# Shaping a minibinder against a bacterial enamine/imine deaminase

A lysine near the end of a helix marks this site on a bacterial enamine/imine deaminase, offering both a charged tip and a long aliphatic stem. Around it lie acidic side chains, a glycine-containing loop and an exposed strand edge.

Target sequence: MEKVGAYSRAVVDGDWVFVSGCGGHDYVTGAISEDVAEQAAQAFRNIASALDKAGAELADVVRISLILSDAADYPKVAPVLRDNLDKVRPACTAWVAPLMDPRMKIEIEVTARHDRQASRS

Starting binder, 92 residues: GPFVKARANPDGPPNTLILTESDGSEIIQRESVDVPPDTDLEFDPALAERLGELYAEREATTDPAEAREIRRRIRETRNAIVREAQEQLARQ

Co-folded model of the target and the binder:
Amino acid sequence: MEKVGAYSRAVVDGDWVFVSGCGGHDYVTGAISEDVAEQAAQAFRNIASALDKAGAELADVVRISLILSDAADYPKVAPVLRDNLDKVRPACTAWVAPLMDPRMKIEIEVTARHDRQASRS
Amino acid sequence: GPFVKARANPDGPPNTLILTESDGSEIIQRESVDVPPDTDLEFDPALAERLGELYAEREATTDPAEAREIRRRIRETRNAIVREAQEQLARQ
Repeated sequence: MEKVGAYSRAVVDGDWVFVSGCGGHDYVTGAISEDVAEQAAQAFRNIASALDKAGAELADVVRISLILSDAADYPKVAPVLRDNLDKVRPACTAWVAPLMDPRMKIEIEVTARHDRQASRS
Repeated sequence: GPFVKARANPDGPPNTLILTESDGSEIIQRESVDVPPDTDLEFDPALAERLGELYAEREATTDPAEAREIRRRIRETRNAIVREAQEQLARQ
């Protein structure tokens, strides 16, 4: 997906990590569930993987954006959001719009902050 | 393989390095060091291999404390790649 467009999976700039919007695709198989809650769960796994590669984690997320193709799906996604972010409580924006792949029902974008030079004693 | 490759980003903003994983995904590293146009950087293959190994270890790990340590080592390894790139530029 990144290879088709002119964008990266993530950008690390100092302490900041900007993760590109993730859908519910399994990036190994290309599969995507028809269930929006499963798409959201997979999107968070995709996000966590990108954060890991930058040396960050979901606990570092300070802002999240959610795009839903149908507002009626929000109640189905809300438990998944709580499971991943209840203790993190990032700033949040959600809206409704068509997504680039018609199978996509949700896309999730996060920004995280972690001290890149931090060491642990 | 599990390699991570790094290169300068000659067609993009200055002070960027592109880190390409073995699956072709890219994580851009922004730096404060000027990278001249048309600069090819090649860093120690051992660092790229180690970063790929750490990524694989992280994917295999479920223990939270171990995962946190692996992420710390990922940060250190990424910083070492940046330092080597800076050193190569200083020698040119």

All structures and outcomes here were computed rather than measured, so they are plausible but untested predictions.

At the start, binder strand 3 paired with target R9, A10 and V12 through the backbones of E26, I28 and R30. Binder helices 1 and 2 covered the target from D52 to E57, including that lysine, K53.

## Candidate 1: I27L, R58M, R71K

With I27L, R58M and R71K, predicted binding was weaker than for the starting design. Binder I27 had rested against target A10 and K53, while both arginines formed salt bridges to target D52, and R71 also to E57. The variant could not be placed reliably. Methionine has no charge and lysine offers fewer hydrogen bonds than arginine, so poorer pairing with this acidic patch was a plausible cause.

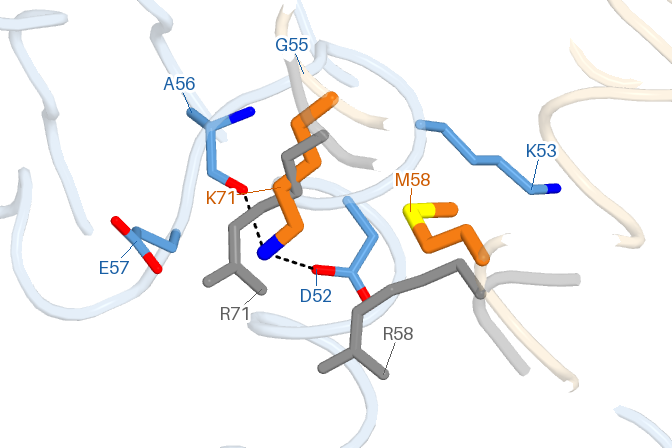
R71K and R58M near target D52 and E57, with old side chains in gray, new ones in orange and target residues in blue. Dashes in these pictures mark polar contacts in a single prediction; a bond that most other predictions lack is treated as absent in the text.

## Candidate 2: Y55H

Y55H, in helix 1, was predicted to be neutral and was not kept. Histidine still lay against target K53 but lost the tyrosine's hydrogen bond to its backbone, while binder S25 gained contact with target R9. That hydrogen bond therefore seemed dispensable.

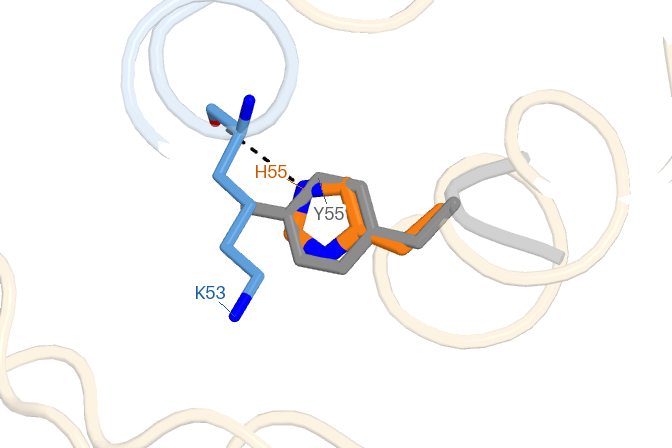
Y55H beside target K53.

## Candidate 3: E26I, R58P, R78A

The combination of E26I, R58P and R78A underperformed in silico, and its binding mode was uncertain. Binder E26 had bonded to target R9 through its backbone, and R78 had only grazed target K53 and A54. R58P was the likeliest suspect, since proline cannot form the salt bridge to target D52 and tends to disrupt helices.

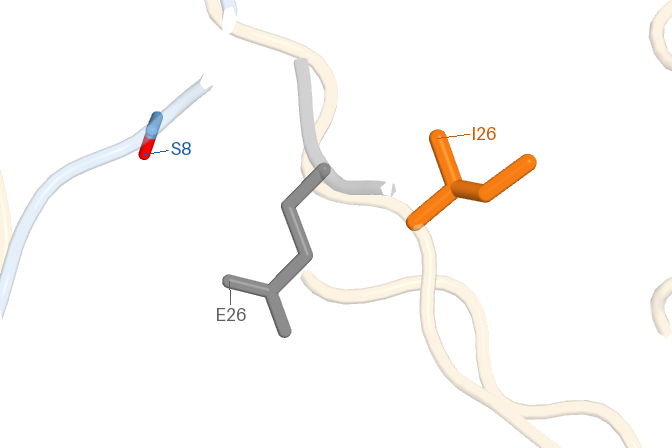
E26I near target S8, with the variant laid onto the earlier pose.

## Candidate 4: R68M, R75K, N79D

Three helix 2 mutations, R68M, R75K and N79D, left predicted binding about the same, so the starting design stood. Binder K75 still touched target H114 but lacked the arginine's hydrogen bonds to H114 and the G55 backbone. Binder M68 brushed target E57, and position 79 made no lasting contact. A long cationic side chain at 75 may have been enough.

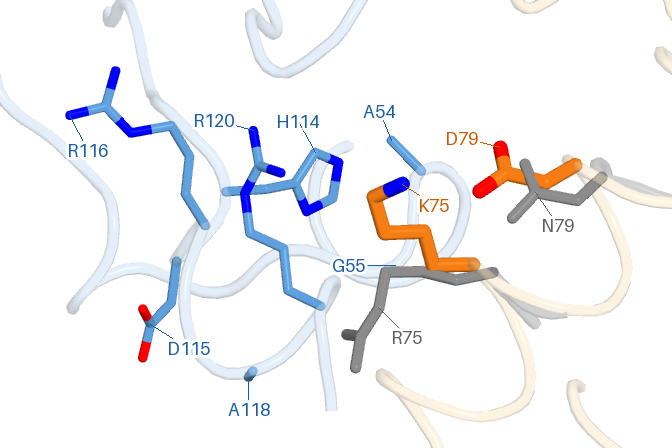
R75K and N79D near target G55, H114 and R120.

## Candidate 5: E31V

E31V was predicted to stabilize the complex and gave the best design so far. Neither side chain at this loop position, just after strand 3, held any consistent contact with the target. Binder I27 traded target A10 for V12, and binder E26 lost its backbone bond to target R9, but these shifts did not clearly explain the gain.

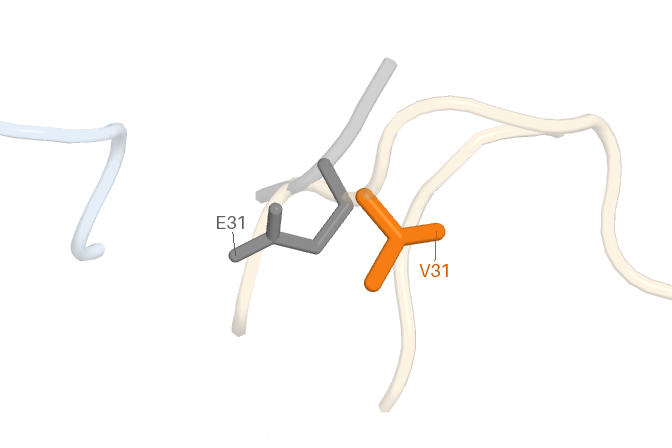
E31V, with the old binder laid onto the new pose and no target residue close enough to draw.

## Candidate 6: F3K, S25A

Adding F3K and S25A made predicted binding stronger, and both were carried forward. Binder position 3 sat in a loop outside the interface. On strand 3, S25 had leaned on target Y7, whereas alanine only skimmed target R9. The contacts offered no evident reason for the improvement.

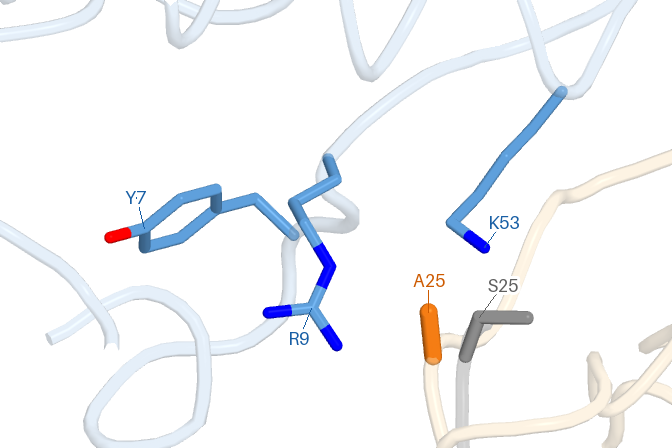
S25A among target Y7, R9 and K53.

## Candidate 7: E26D, R68E

E26D with R68E was predicted to be deleterious. Binder position 26 made only glancing contacts with either acid. In helix 2, however, R68 had been just within reach of target E57, and glutamate put two negative charges close together. Repulsion was a reasonable explanation, although neither mutation was tested alone.

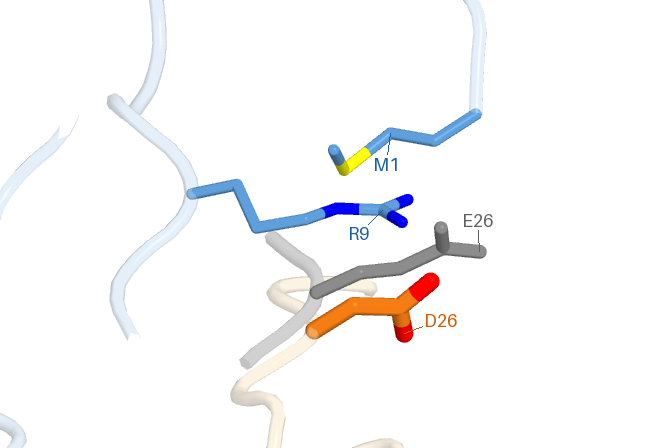
E26D near target M1 and R9.

## Candidate 8: Y55D, I74Q

Predicted binding became far weaker with Y55D and I74Q, and no dependable arrangement of the complex emerged. Binder Y55 had lain along target K53, and I74 had covered target G55. Aspartate removed the ring and brought a charge toward target D52, while glutamine made a nonpolar contact polar. Either could have loosened the helices' fit.

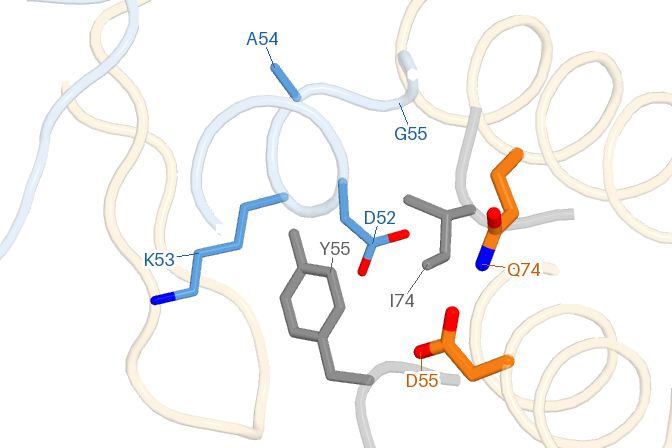
I74Q and Y55D against target D52 through G55.

## Candidate 9: E26K, R30S, R78E

Together, E26K, R30S and R78E were predicted to destabilize the complex severely, leaving its geometry unresolved. In the best design so far, binder R30 formed a salt bridge with target D13, and binder R78 rested on target A54. Serine could not keep that bridge, and lysine at 26 would sit near target R9, so several charge changes may have contributed.

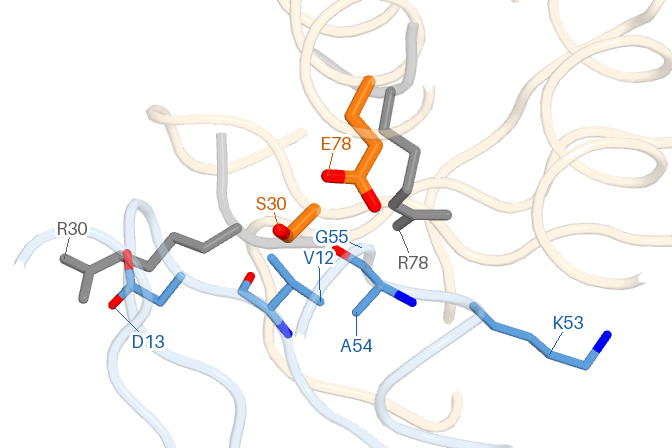
R30S and R78E near target D13 and A54, with the variant laid onto the earlier pose.

## Candidate 10: R68Q, I74Y, R75S

The helix 2 set R68Q, I74Y and R75S underperformed badly in silico, with no trustworthy placement. Binder I74 and R75 had both fitted against target G55, whereas R68 was peripheral. Glycine lets a helix approach closely, so tyrosine may have been too bulky, and serine was probably too short to reach target H114.

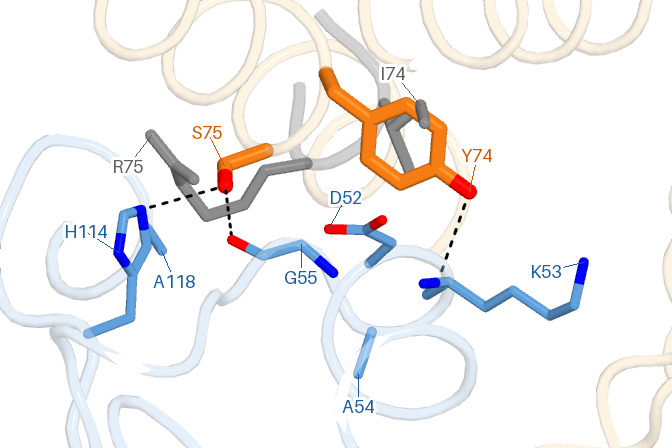
R75S and I74Y around target G55 and H114.

## Candidate 11: R30E, R75N

R30E and R75N were predicted to be strongly deleterious. The new pose was too uncertain to read, but binder R30 had paired with target D13, which glutamate would be expected to repel. Asparagine probably also lacked the reach that had let binder R75 bond to both target G55 and H114.

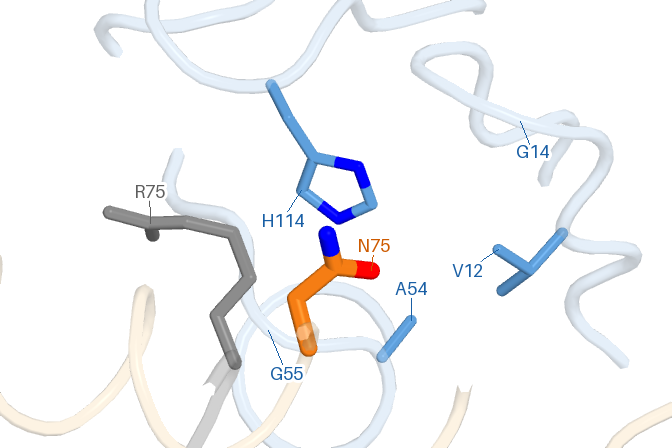
R75N near target A54, G55 and H114.

## Candidate 12: R75D

On its own, R75D weakened predicted binding. The hydrogen bonds to target G55 and H114 disappeared, leaving only faint contacts there, and a new contact between binder E21 and target K53 did not compensate. Given the tolerance of lysine in candidate 4, this suggested a need for length, positive charge or both.

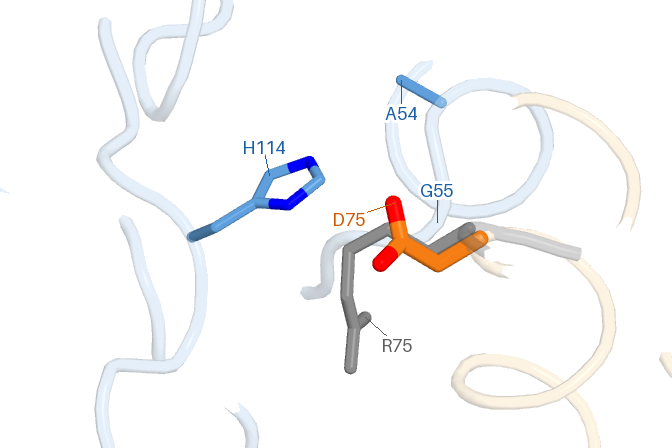
R75D beside target A54, G55 and H114.

## Candidate 13: A25S, D34P

A25S and D34P outperformed the best design so far in silico and were retained. The restored serine lay against target Y7 and made a backbone hydrogen bond with it, while binder I28 shifted from target S8 to R9. Binder P34 stayed off the interface, though it may have stiffened its loop. Since the opposite change at 25 had also accompanied a gain, serine could not simply take the credit.

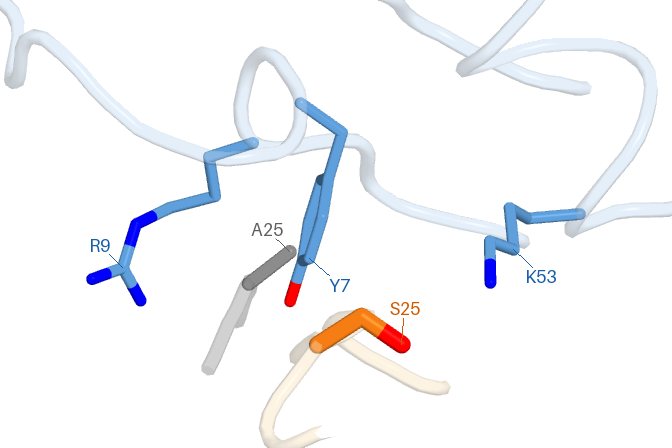
A25S among target Y7, R9 and K53.

## Candidate 14: S25W, Q29F, R78A

With S25W, Q29F and R78A, predicted binding fell sharply. The tryptophan touched target R9 and A50 instead of Y7. Binder F29 stayed against target V12 but could not donate glutamine's hydrogen bond to its backbone, and binder A78 no longer reached target A54. A salt bridge from binder D23 to target K53 also vanished, as did binder I27's contact with V12, suggesting that the large rings had disturbed the strand's seating.

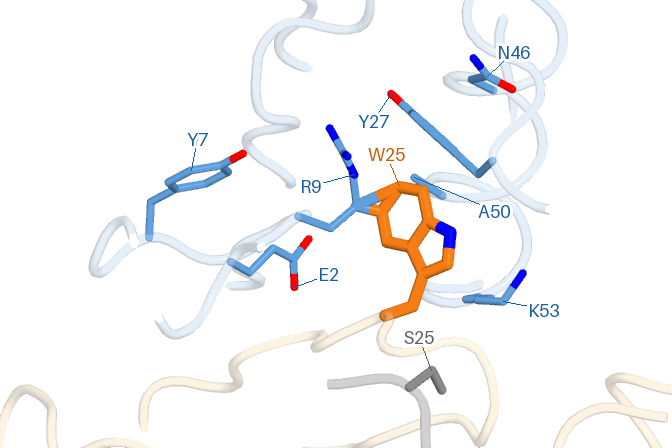
S25W near target Y7, R9, A50 and K53.

## Candidate 15: D40K, D44S, Y55H

D40K, D44S and Y55H were predicted to be beneficial, and all were kept. Binder H55 again touched target K53 without the backbone bond. That lysine gained a salt bridge from binder E21 and a hydrogen bond from binder S25, while binder E26 settled against target V4. Positions 40, in strand 4, and 44, in a loop, made no persistent contact. As Y55H alone had been neutral in the starting design, the gain may have depended on these indirect changes or on the mutations kept since.

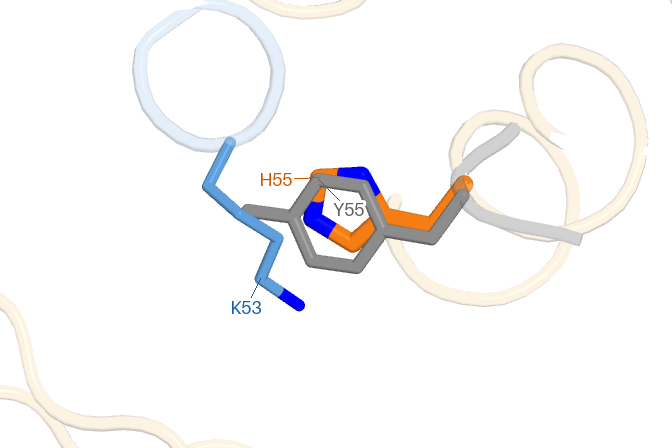
Y55H next to target K53.

## Candidate 16: E21K, E26S

E21K and E26S were predicted to destabilize the complex greatly. Binder E21, in strand 2, had formed a salt bridge with target K53, and binder E26 with target R9. Both bridges were lost, and binder D23 and S25 also released K53. Added contacts from helix 2 did not offset this, consistent with a preference for acidic partners on this side of the site.

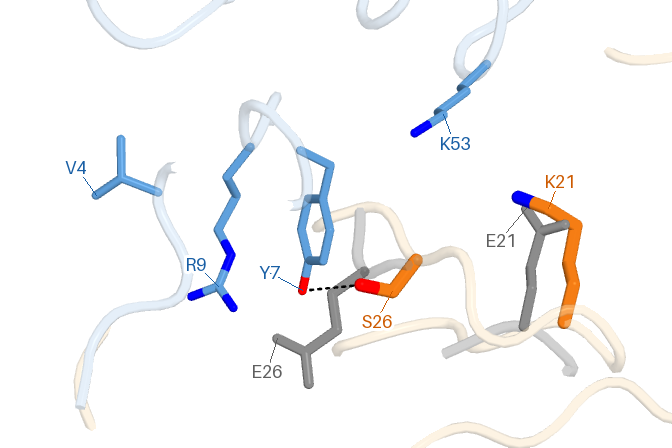
E26S and E21K near target V4, Y7, R9 and K53.

## Candidate 17: S22W, E26Y

The pair S22W and E26Y underperformed in silico. Binder W22 reached from its loop to target R9 and K53, which serine had not done. Binder Y26 met target Y7 and S8 and paired with the R9 backbone. However, the salt bridge to R9 was gone, as were those from binder E21 and D23 to K53. Extra packing apparently could not replace the charge pairs.

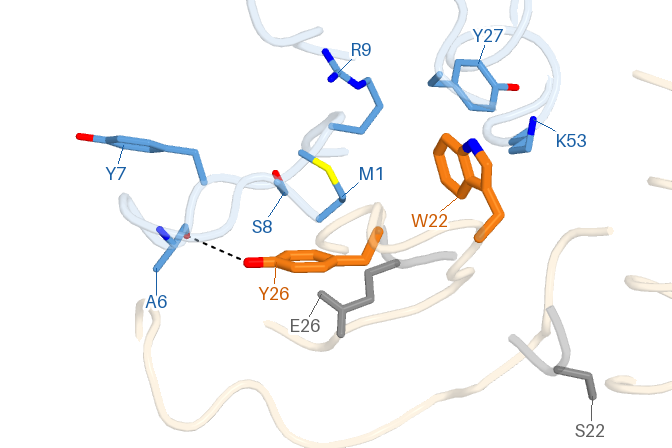
E26Y and S22W near target Y7, S8, R9 and K53.

## The final design and what the target wants

Candidate 15 was the best overall, with far stronger predicted binding than the start. It carried F3K, E31V, D34P, D40K, D44S and Y55H. Only H55 among these touched the target consistently, so direct contacts left much of the gain unexplained.

Final sequence: GPKVKARANPDGPPNTLILTESDGSEIIQRVSVPVPPDTKLEFSPALAERLGELHAEREATTDPAEAREIRRRIRETRNAIVREAQEQLARQ

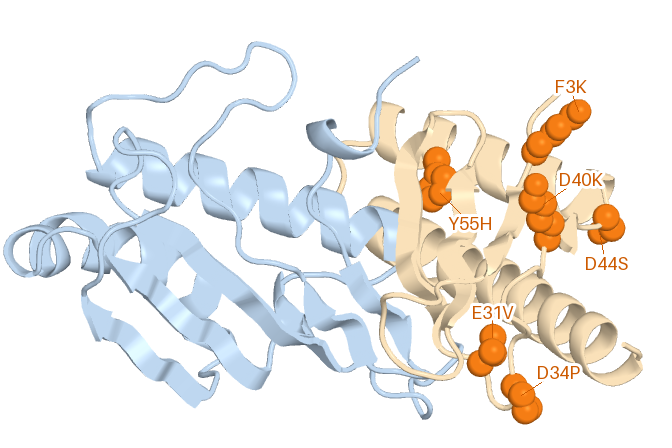
The final complex, with the target in pale blue, the binder in pale orange and side chains that differ from the start as orange spheres.

The predictions favored a binder strand paired with target A10 and V12, with nonpolar I27 and I28, a hydrogen-bonding Q29, and R30 beside target D13. Target K53 was best served by binder acids at 21 and 23, a small residue at 25 and a ring at 55, and target R9 by glutamate at 26. On the binder helices, the favored set was arginine at 58 and 71 for target D52 and E57, isoleucine at 74 over G55, a long cationic residue at 75 toward H114, and R78 against A54.

The predictions argued against reversing these charges, placing an acid at 68, putting proline in helix 1, or trading polar contacts for bulky aromatics. Most of these preferences were inferred from combined mutations, and only the cost of aspartate at 75 was seen in isolation.